Scientist: Our starting design is a 92-residue minibinder against a vWA domain-containing protein from Actinomadura fibrosa.

The target sequence is: MFLARLAEGRLLSYETRGEEHLGRGPLIICLDASPSMWETVAGHHASQAASAVDPTRETWAKAVTLVLLDHTANAVPPRQVTVVRFSVDIDSTHHFPAGRPPAPDEILALAGAWKAEGGTDYWPPLHNALTLIADARHHPRQDGAADVVFLTDGEHHGHTAWLKTFRARKAELGFRVFGVAIAGQPSPELTAISDTVHTIDDLTDPSDARALFRL

The starting binder is: SEEERRAVYRLAKALLESLEKEYGDRSEVRLKLKFFVELLDRFKERAARGEISPLGFLPLFVAEVDALREAVANGEIEDYLEDVRRALAEDE

Computed backbone of the complex, before any changes:
């Protein structure tokens, strides 16, 4: 199960991997909210789950985001998390301080966030992440490395003049970027910003859960 | 894993609590909320037996939350609930 491997291995379990600087600095999750994320994902049909809505790139990205948030909120030490929803610009920002479980209304705000219109531009969310990471380094209690998880379908529609600046700042600040291409091919821009790139083609494990939704 | 199962359960329960708080006064939504509770209970049982993936369940649950919110916003809740009523009647 690819999703289970992603959730258990590097991103959700890295506090238990135990060797180096486990991510104790800020976690920034960039969540692509652009229209291409509305497409249904391969594998399963509403007919198998009767009246159930098929998952989309968006619902899977939201699910991954929620699981990451829950895991980091319960980690030792816990991490502060910022979720940045973006399309052509930043659509919303959601802050979760370390050591406090997310409240139900905060979870619903992420799960039910409205779809954005417009295209996809990686720079606004990345520029925001740079600012957040730089600000965090002014607080001695936040001396662990930051991590960025970038969830997208791999498309980028803006200019790329910012890449050189981003790479220089990333090297200076010393954080990692985990690029995740959901049901799509990674763009050159996703590859260029990322330390690792994961392509997710099987977004769900179809099962009796869909049949249960028919009730 | 067990950790994944617990995380998914916590998240789904939190979503249900928030939906009840936001929409609980609307009788047309309460039937769907009862359905979600039953679905979560069945998920817990089947996941404990290893029959379904916790990570495969959560995206479907999120999609149903979106569908409910959209139906409420668009005033189309009645068609959505008719199928739920029919399914619950057939379980008896």
């Amino acid at each position: 199960m690819f999703l289970a491997r992603l959730a258990e291995g590097r991103l959700l379990s890295y506090e238990t991997r135990g060797e180096e600087h486990l991510g104790r600095g800020p976690l920034i999750i960039c969540l692509d909210a652009s229209p291409s994320m509305w497409e249904t994902v391969a594998g399963h049909h509403a007919s198998q789950a009767a009246s159930a809505v098929d998952p989309t790139r968006e619902t899977w990205a939201k699910a991954v985001t929620l699981v990451l948030l829950d895991h980091t909120a319960n980690a030792v030490p816990p991490r502060q998390v910022t979720v940045v929803r973006f399309s052509v610009d930043i659509d919303s920002t959601h802050h979760f301080p370390a050591g406090r479980p997310p409240a139900p209304d905060e979870i619903l705000a992420l799960a039910g966030a409205w779809k954005a219109e417009g295209g996809t531009d990686y720079w606004p969310p990345l520029h925001n992440a740079l600012t957040l990471i730089a600000d965090a380094r002014h607080h001695p209690r936040q001396d662990g490395a930051a991590d960025v998880v970038f969830l997208t379908d791999g498309e980028h529609h803006g200019h790329t003049a910012w890449l050189k600046t981003f790479r220089a700042r990333k090297a200076e600040l010393g954080f990692r970027v985990f690029g995740v291409a959901i049901a799509g091919q990674p763009s050159p821009e996703l590859t260029a910003i990322s330390d690792t790139v994961h392509t997710i083609d099987d977004l769900t494990d179809p099962s009796d859960a869909r049949a249960l939704f028919r009730l | 894993s067990e950790e994944e199962r617990r995380a998914v359960y916590r998240l789904a329960k939190a979503l249900l609590e928030s939906l009840e708080k936001e929409y609980g006064d609307r009788s047309e939504v309460r039937l769907k909320l009862k359905f979600f509770v039953e679905l979560l209970d069945r998920f817990k049982e089947r996941a404990a037996r290893g029959e379904i993936s916790p990570l495969g369940f959560l995206p479907l649950f999120v999609a149903e939350v979106d569908a409910l919110r959209e139906a409420v916003a668009n005033g189309e809740i009645e068609d959505y609930l008719e199928d739920v009523r029919r399914a619950l009647a057939e379980d008896e």

How does it sit?

Colleague: All the structures and binding changes here come from computation, not measurement. The binder leans on helices 1 and 3. In helix 1, L11 meets target L66, V67 and D70, while L15, S18 and L19 gather around target L108. Binder R10 forms a salt bridge with target D70. In helix 3, L58, P59 and V62 cover the stretch from target T59 to A63, and D66 pairs with target K62 while lying near target E58.

Scientist: What does L19→P + F57→Y + F61→N do?

Colleague: Computed binding goes down sharply, and no reliable pose emerges. Binder L19 rests against target L108 in the starting design, whereas F57 and F61 have no lasting target contact. Proline could disrupt helix 1, and the other mutations might disturb the binder's fold, but their effects can't be separated.

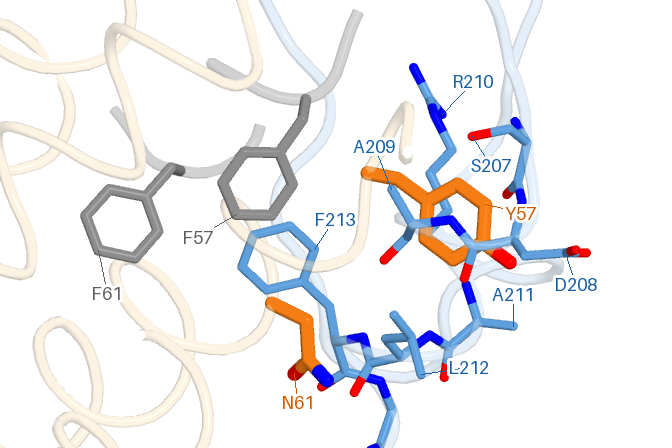
Binder F57→Y and F61→N, overlaid on the earlier pose near target S207 to L215, with old side chains gray, new ones orange and target residues blue. Throughout, dashed lines are the polar contacts of just the one model drawn; the discussion ignores those that don't recur across predictions.

Scientist: And L15→R alone?

Colleague: Computed binding goes far down, again without a dependable pose. The leucine nestles against target I107 and L108. Arginine probably fails because its charge is costly to bury among those nonpolar side chains.

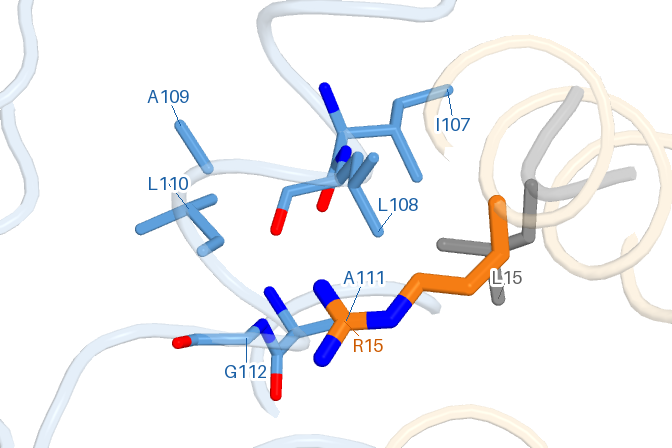
Binder L15→R, overlaid on the earlier pose beside target I107, L108 and A111.

Scientist: How about L11→E + F57→Y + D83→E?

Colleague: Computed binding goes down heavily, and the binder's placement is uncertain. Of these positions, only L11 steadily touches the target. Glutamate would put negative charge beside hydrophobic L66 and V67 and acidic D70 there, a plausible cause, though it isn't tested alone.

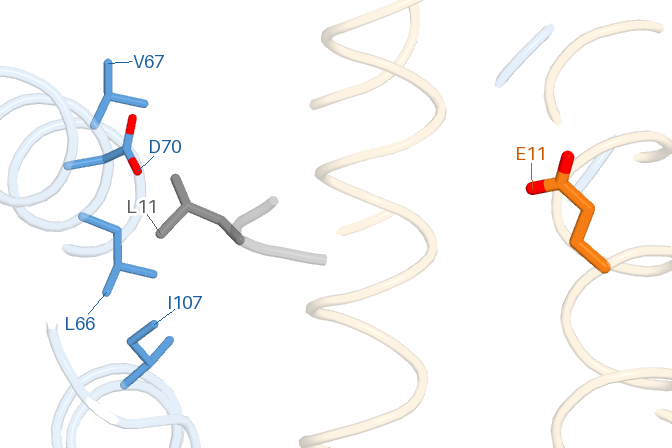
Binder L11→E, overlaid on the earlier pose beside target L66, V67 and D70.

Scientist: What happens with E17→L + R46→I + L60→A?

Colleague: Computed binding goes down. Binder L60 lies against target P55, which the smaller alanine only grazes. Position 17 loses its faint touch on target P104, and I46 just brushes target A46. The binder shifts and picks up hydrogen bonds to the backbone of target P104 and T204, apparently too little to compensate.

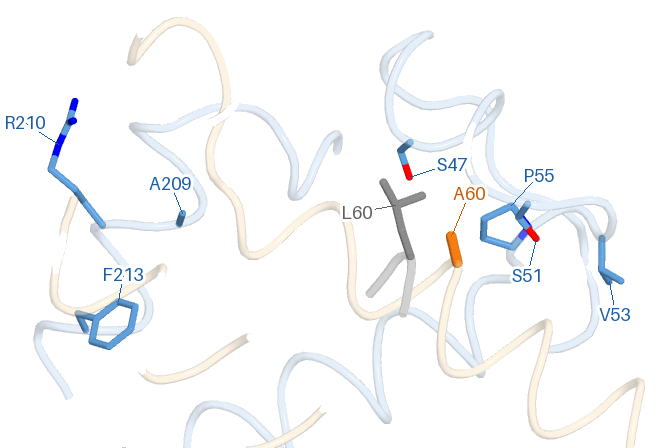
Binder L60→A near target S47, S51 and P55.

Scientist: And F35→Y, in helix 2?

Colleague: Computed binding holds about level. The phenylalanine has no consistent target contact, and tyrosine merely skims target A50, so the added hydroxyl seems to matter little.

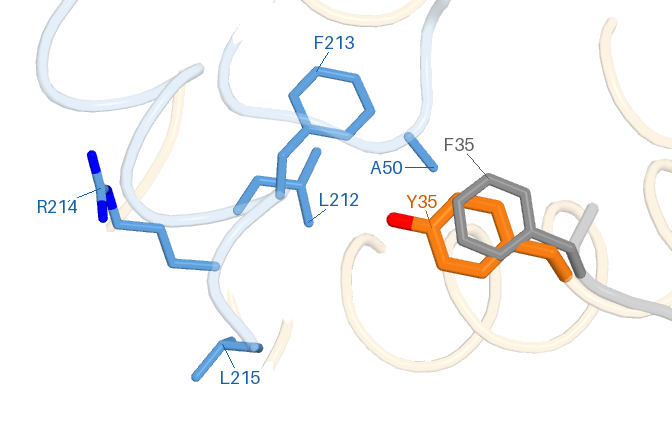
Binder F35→Y with target A50 and L212 to L215.

Scientist: What about E3→L + P59→W + V65→F?

Colleague: Computed binding goes down a long way. Tryptophan reaches further than proline, touching target V41, P55 and L203 and hydrogen bonding to T59 and the T56 backbone. Binder F65 settles against target L108 and A111, while position 3 stays peripheral. But the pose moves: binder A14 leaves target P104, and binder L15 and L19 leave L108. The added bulk may pry helix 1 away.

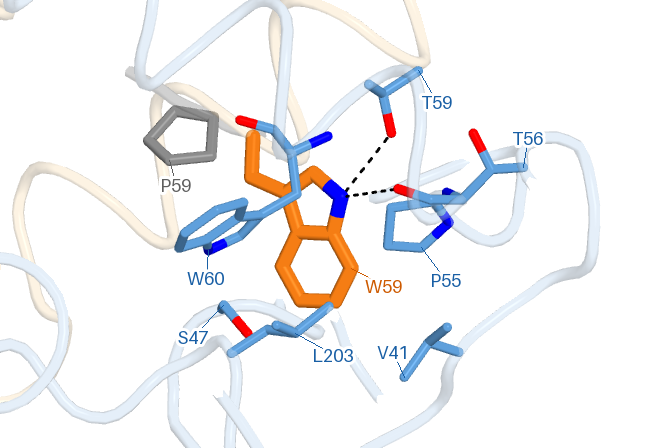
Binder P59→W among target V41, P55, T56, T59, W60 and L203.

Scientist: Does D91→V change anything?

Colleague: Computed binding is essentially unchanged. Valine touches target A50, where aspartate has no regular partner. Binder P59 and E70 also gain contact with target L203 and W114, respectively, so extra contacts need not bring a predicted benefit.

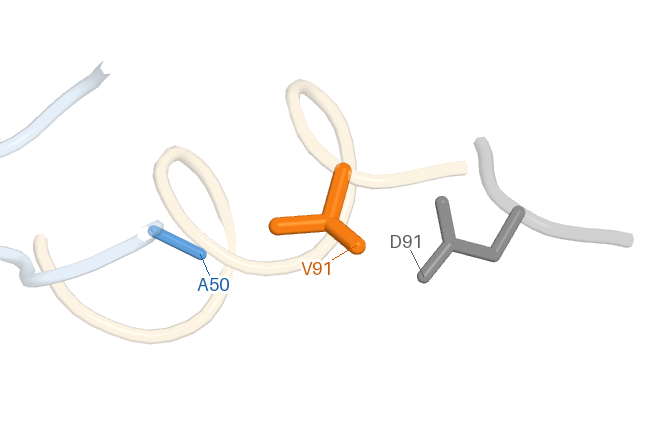
Binder D91→V near target A50, with the old binder overlaid on the new pose.

Scientist: What does L19→T do?

Colleague: Computed binding goes down steeply. Threonine loses the leucine's contact with target L108, and the pose shifts. Shorter, more polar and less suited to a helix, it probably can't hold that end of the hydrophobic patch.

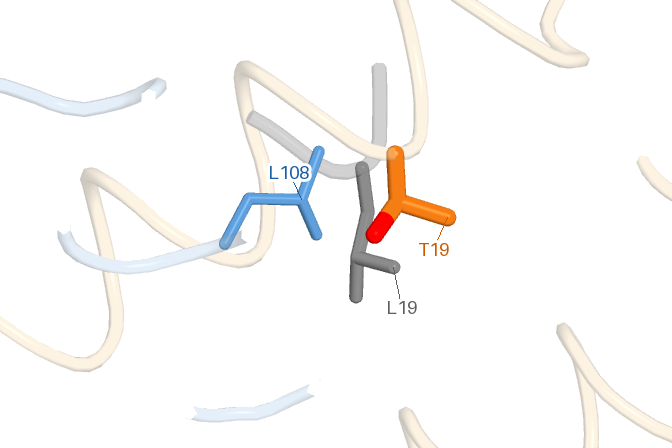
Binder L19→T beside target L108.

Scientist: And L11→K + S18→M + R69→K?

Colleague: Computed binding goes down drastically, with no trustworthy pose. In the starting design, S18 touches target P104 and L108, and R69 touches target G112. Both designs with a charge at binder position 11 fare badly, suggesting that target L66 and V67 need a nonpolar partner, although both carry other mutations.

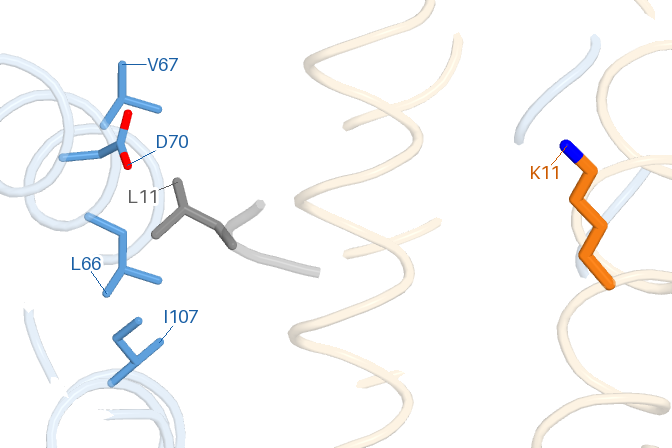
Binder L11→K, overlaid on the earlier pose near target L66, V67 and D70.

Scientist: What about D66→E?

Colleague: Computed binding goes up substantially, and this design becomes the current lead. Glutamate keeps the salt bridge to target K62, rests against target T59 and hydrogen bonds to it. The close approach to negatively charged target E58 disappears. One extra methylene apparently lets the same charge reach a better spot. Binder P59 and A63 also gain contact with target P55.

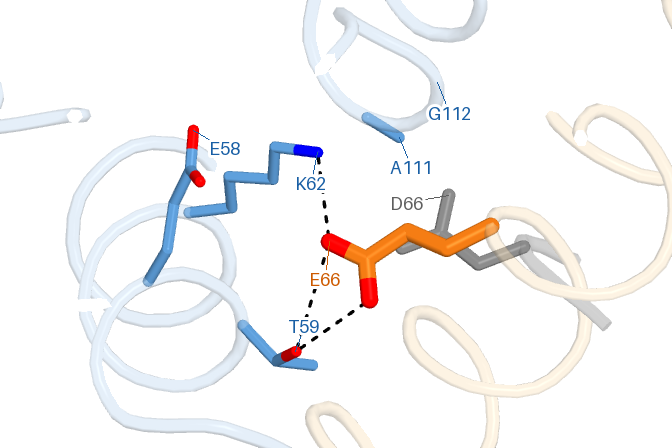
Binder D66→E with target E58, T59 and K62.

Scientist: With E66 in place, how does E17→S + R42→L + L58→Y fare?

Colleague: Computed binding goes well down from the current lead. Serine gives up the contact with target P104, and L42 sits more closely against target A49. Tyrosine extends the contact at position 58 from target A63 to L66, but binder L15 loses target A111. The ring may crowd the interface, though the blame could be shared.

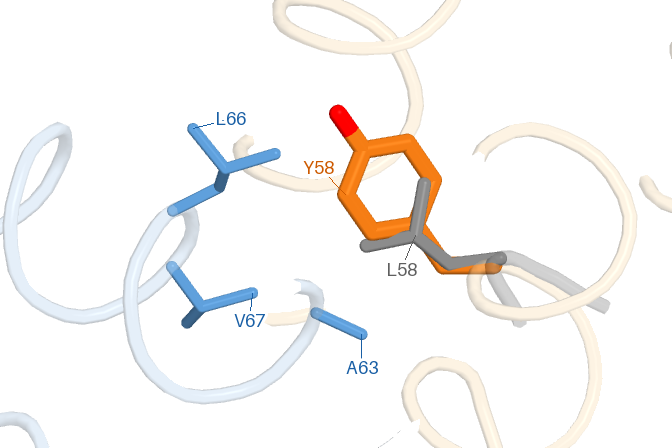
Binder L58→Y beside target A63, L66 and V67.

Scientist: And L58→M + A67→V + A73→F?

Colleague: Here computed binding goes down. Each position keeps its target partner: A63, V53 and W114, respectively. Elsewhere, binder L15 loses target A111, and binder R46 and E64 lose hydrogen bonds to the backbone of target Q48 and V53. The substitutions may unsettle neighboring contacts without finding new partners themselves.

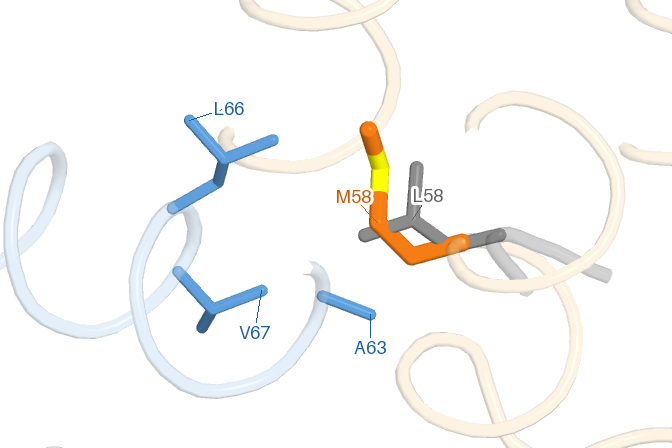
Binder L58→M near target A63, L66 and V67.

Scientist: What comes of A7→Y + S18→Y + E66→D?

Colleague: Computed binding goes down by a wide margin. Binder D66 still pairs with target K62 but loses T59. Binder Y18 adds target D105, whereas Y7 has less contact with target D70 than alanine does. The pose shifts, pulling binder L11 off target V67 and D70. Undoing E66 likely hurts, given its effect alone, and the tyrosines may contribute.

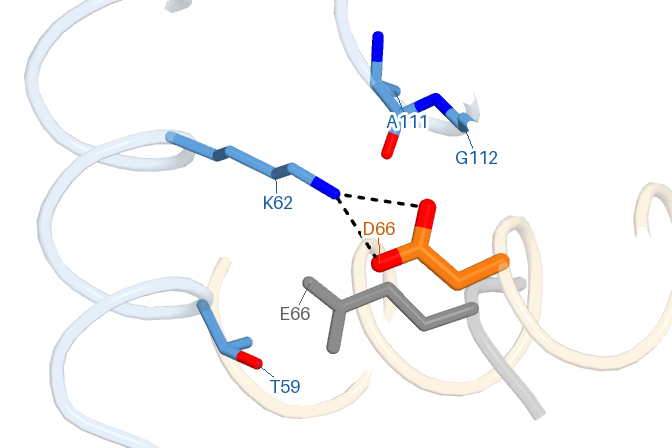
Binder E66→D with target T59, K62 and G112.

Scientist: And S53→N, in the loop before helix 3?

Colleague: Computed binding goes down. Serine lightly touches target L203 and T204, and asparagine is similarly marginal, near L203, P206 and A209. Binder R69 gains a hydrogen bond to the target G112 backbone, while binder E3 and R46 lose theirs to target H71 and Q48. The local contacts don't explain the drop.

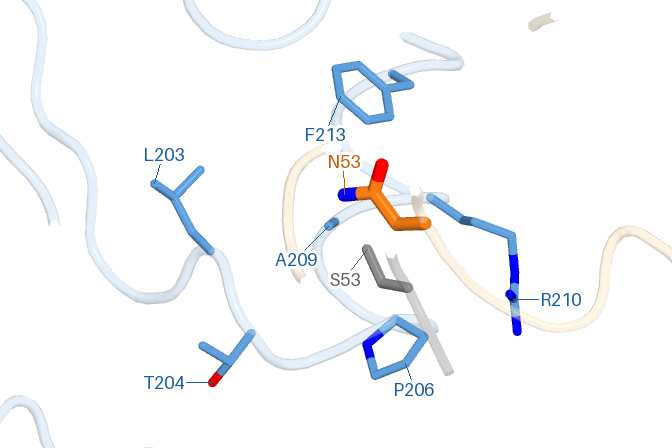
Binder S53→N near target L203, T204, P206 and A209.

Scientist: How does A7→V + L60→D + V62→I do?

Colleague: Computed binding goes up, making this the current lead. Binder V7 stays against target D70. Aspartate at 60 gives up the leucine's contacts with target S51 and P55 but hydrogen bonds to the target H45 backbone. Isoleucine at 62 keeps target T59 and K62 and adds A63 and L66. Fuller packing and the new bond could both help, despite a few contacts lost elsewhere, but no mutation can be credited individually.

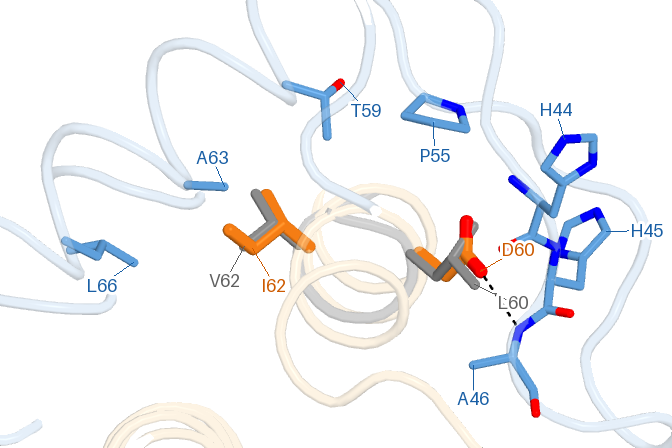
Binder L60→D and V62→I with target H45, P55, T59, A63 and L66.

Scientist: From there, what about R10→H + R42→F + V65→R?

Colleague: Computed binding goes down severely, leaving no credible pose. Histidine is shorter than arginine and mostly neutral, so it would likely forfeit the salt bridge to target D70. Binder R65 would bring charge near hydrophobic target L108, which valine only brushes. Binder R42 makes just glancing contact with target S47. Any of these mutations might contribute.

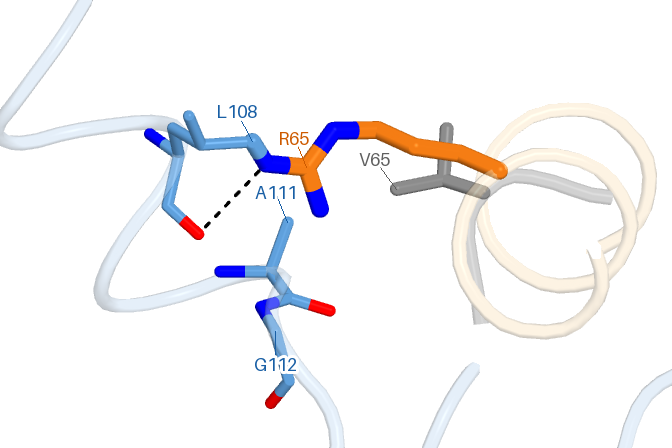
Binder V65→R near target L108, A111 and G112.

Scientist: And P59→V + D60→L + R69→M?

Colleague: Computed binding stays much the same, so the current lead stands. Binder V59 keeps target P55 and W60 but loses A63, and M69 adds target L108. Leucine at 60 trades the H45 hydrogen bond for contact with target P55, F213 and their neighbors. As the pose shifts, helix 2 gains hydrophobic contacts and binder E4 loses its salt bridge to target R210. The gains and losses seem to cancel.

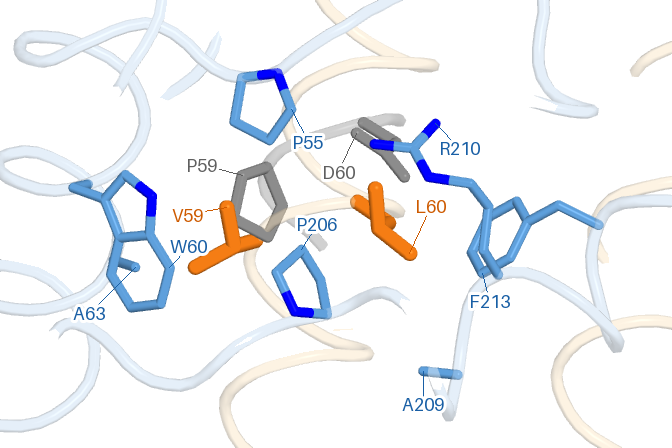
Binder D60→L and P59→V with target P55, W60, A63, R210 and F213.

Scientist: Which design is best overall?

Colleague: The one carrying A7→V + L60→D + V62→I + D66→E. Its computed binding is far above the starting design's, and its interface is predicted with confidence.

Its sequence is: SEEERRVVYRLAKALLESLEKEYGDRSEVRLKLKFFVELLDRFKERAARGEISPLGFLPDFIAEVEALREAVANGEIEDYLEDVRRALAEDE

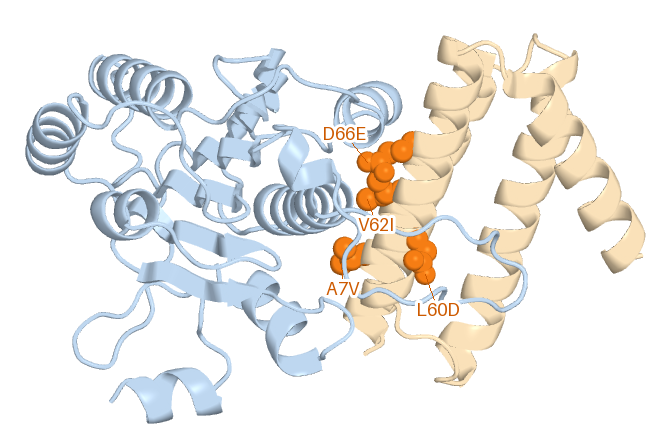
The final complex, with the target pale blue, the binder pale orange and side chains that differ from the start as orange spheres.

Scientist: So what does this target want from a binder?

Colleague: The predictions favor nonpolar side chains along helix 1: leucines at binder positions 15 and 19 against target L108, and probably at 11 against target L66 and V67. On helix 3, they favor glutamate at 66, long enough to engage both target T59 and K62. Those at 15, 19 and 66 have the clearest support, from single mutations.

The best design also has binder R10 paired with target D70, and L58, P59 and I62 around target A63, though these are only varied in combinations. Binder position 60 seems adaptable, accepting aspartate toward target H45 or leucine toward P55.

The predictions argue against putting charge into the hydrophobic patch, shortening binder L19 or E66, or replacing binder S53 with asparagine. Designs with large aromatics at binder positions 7, 18, 58, 59 or 65 also fare poorly, so be wary of added bulk that wins local contacts while loosening helix 1.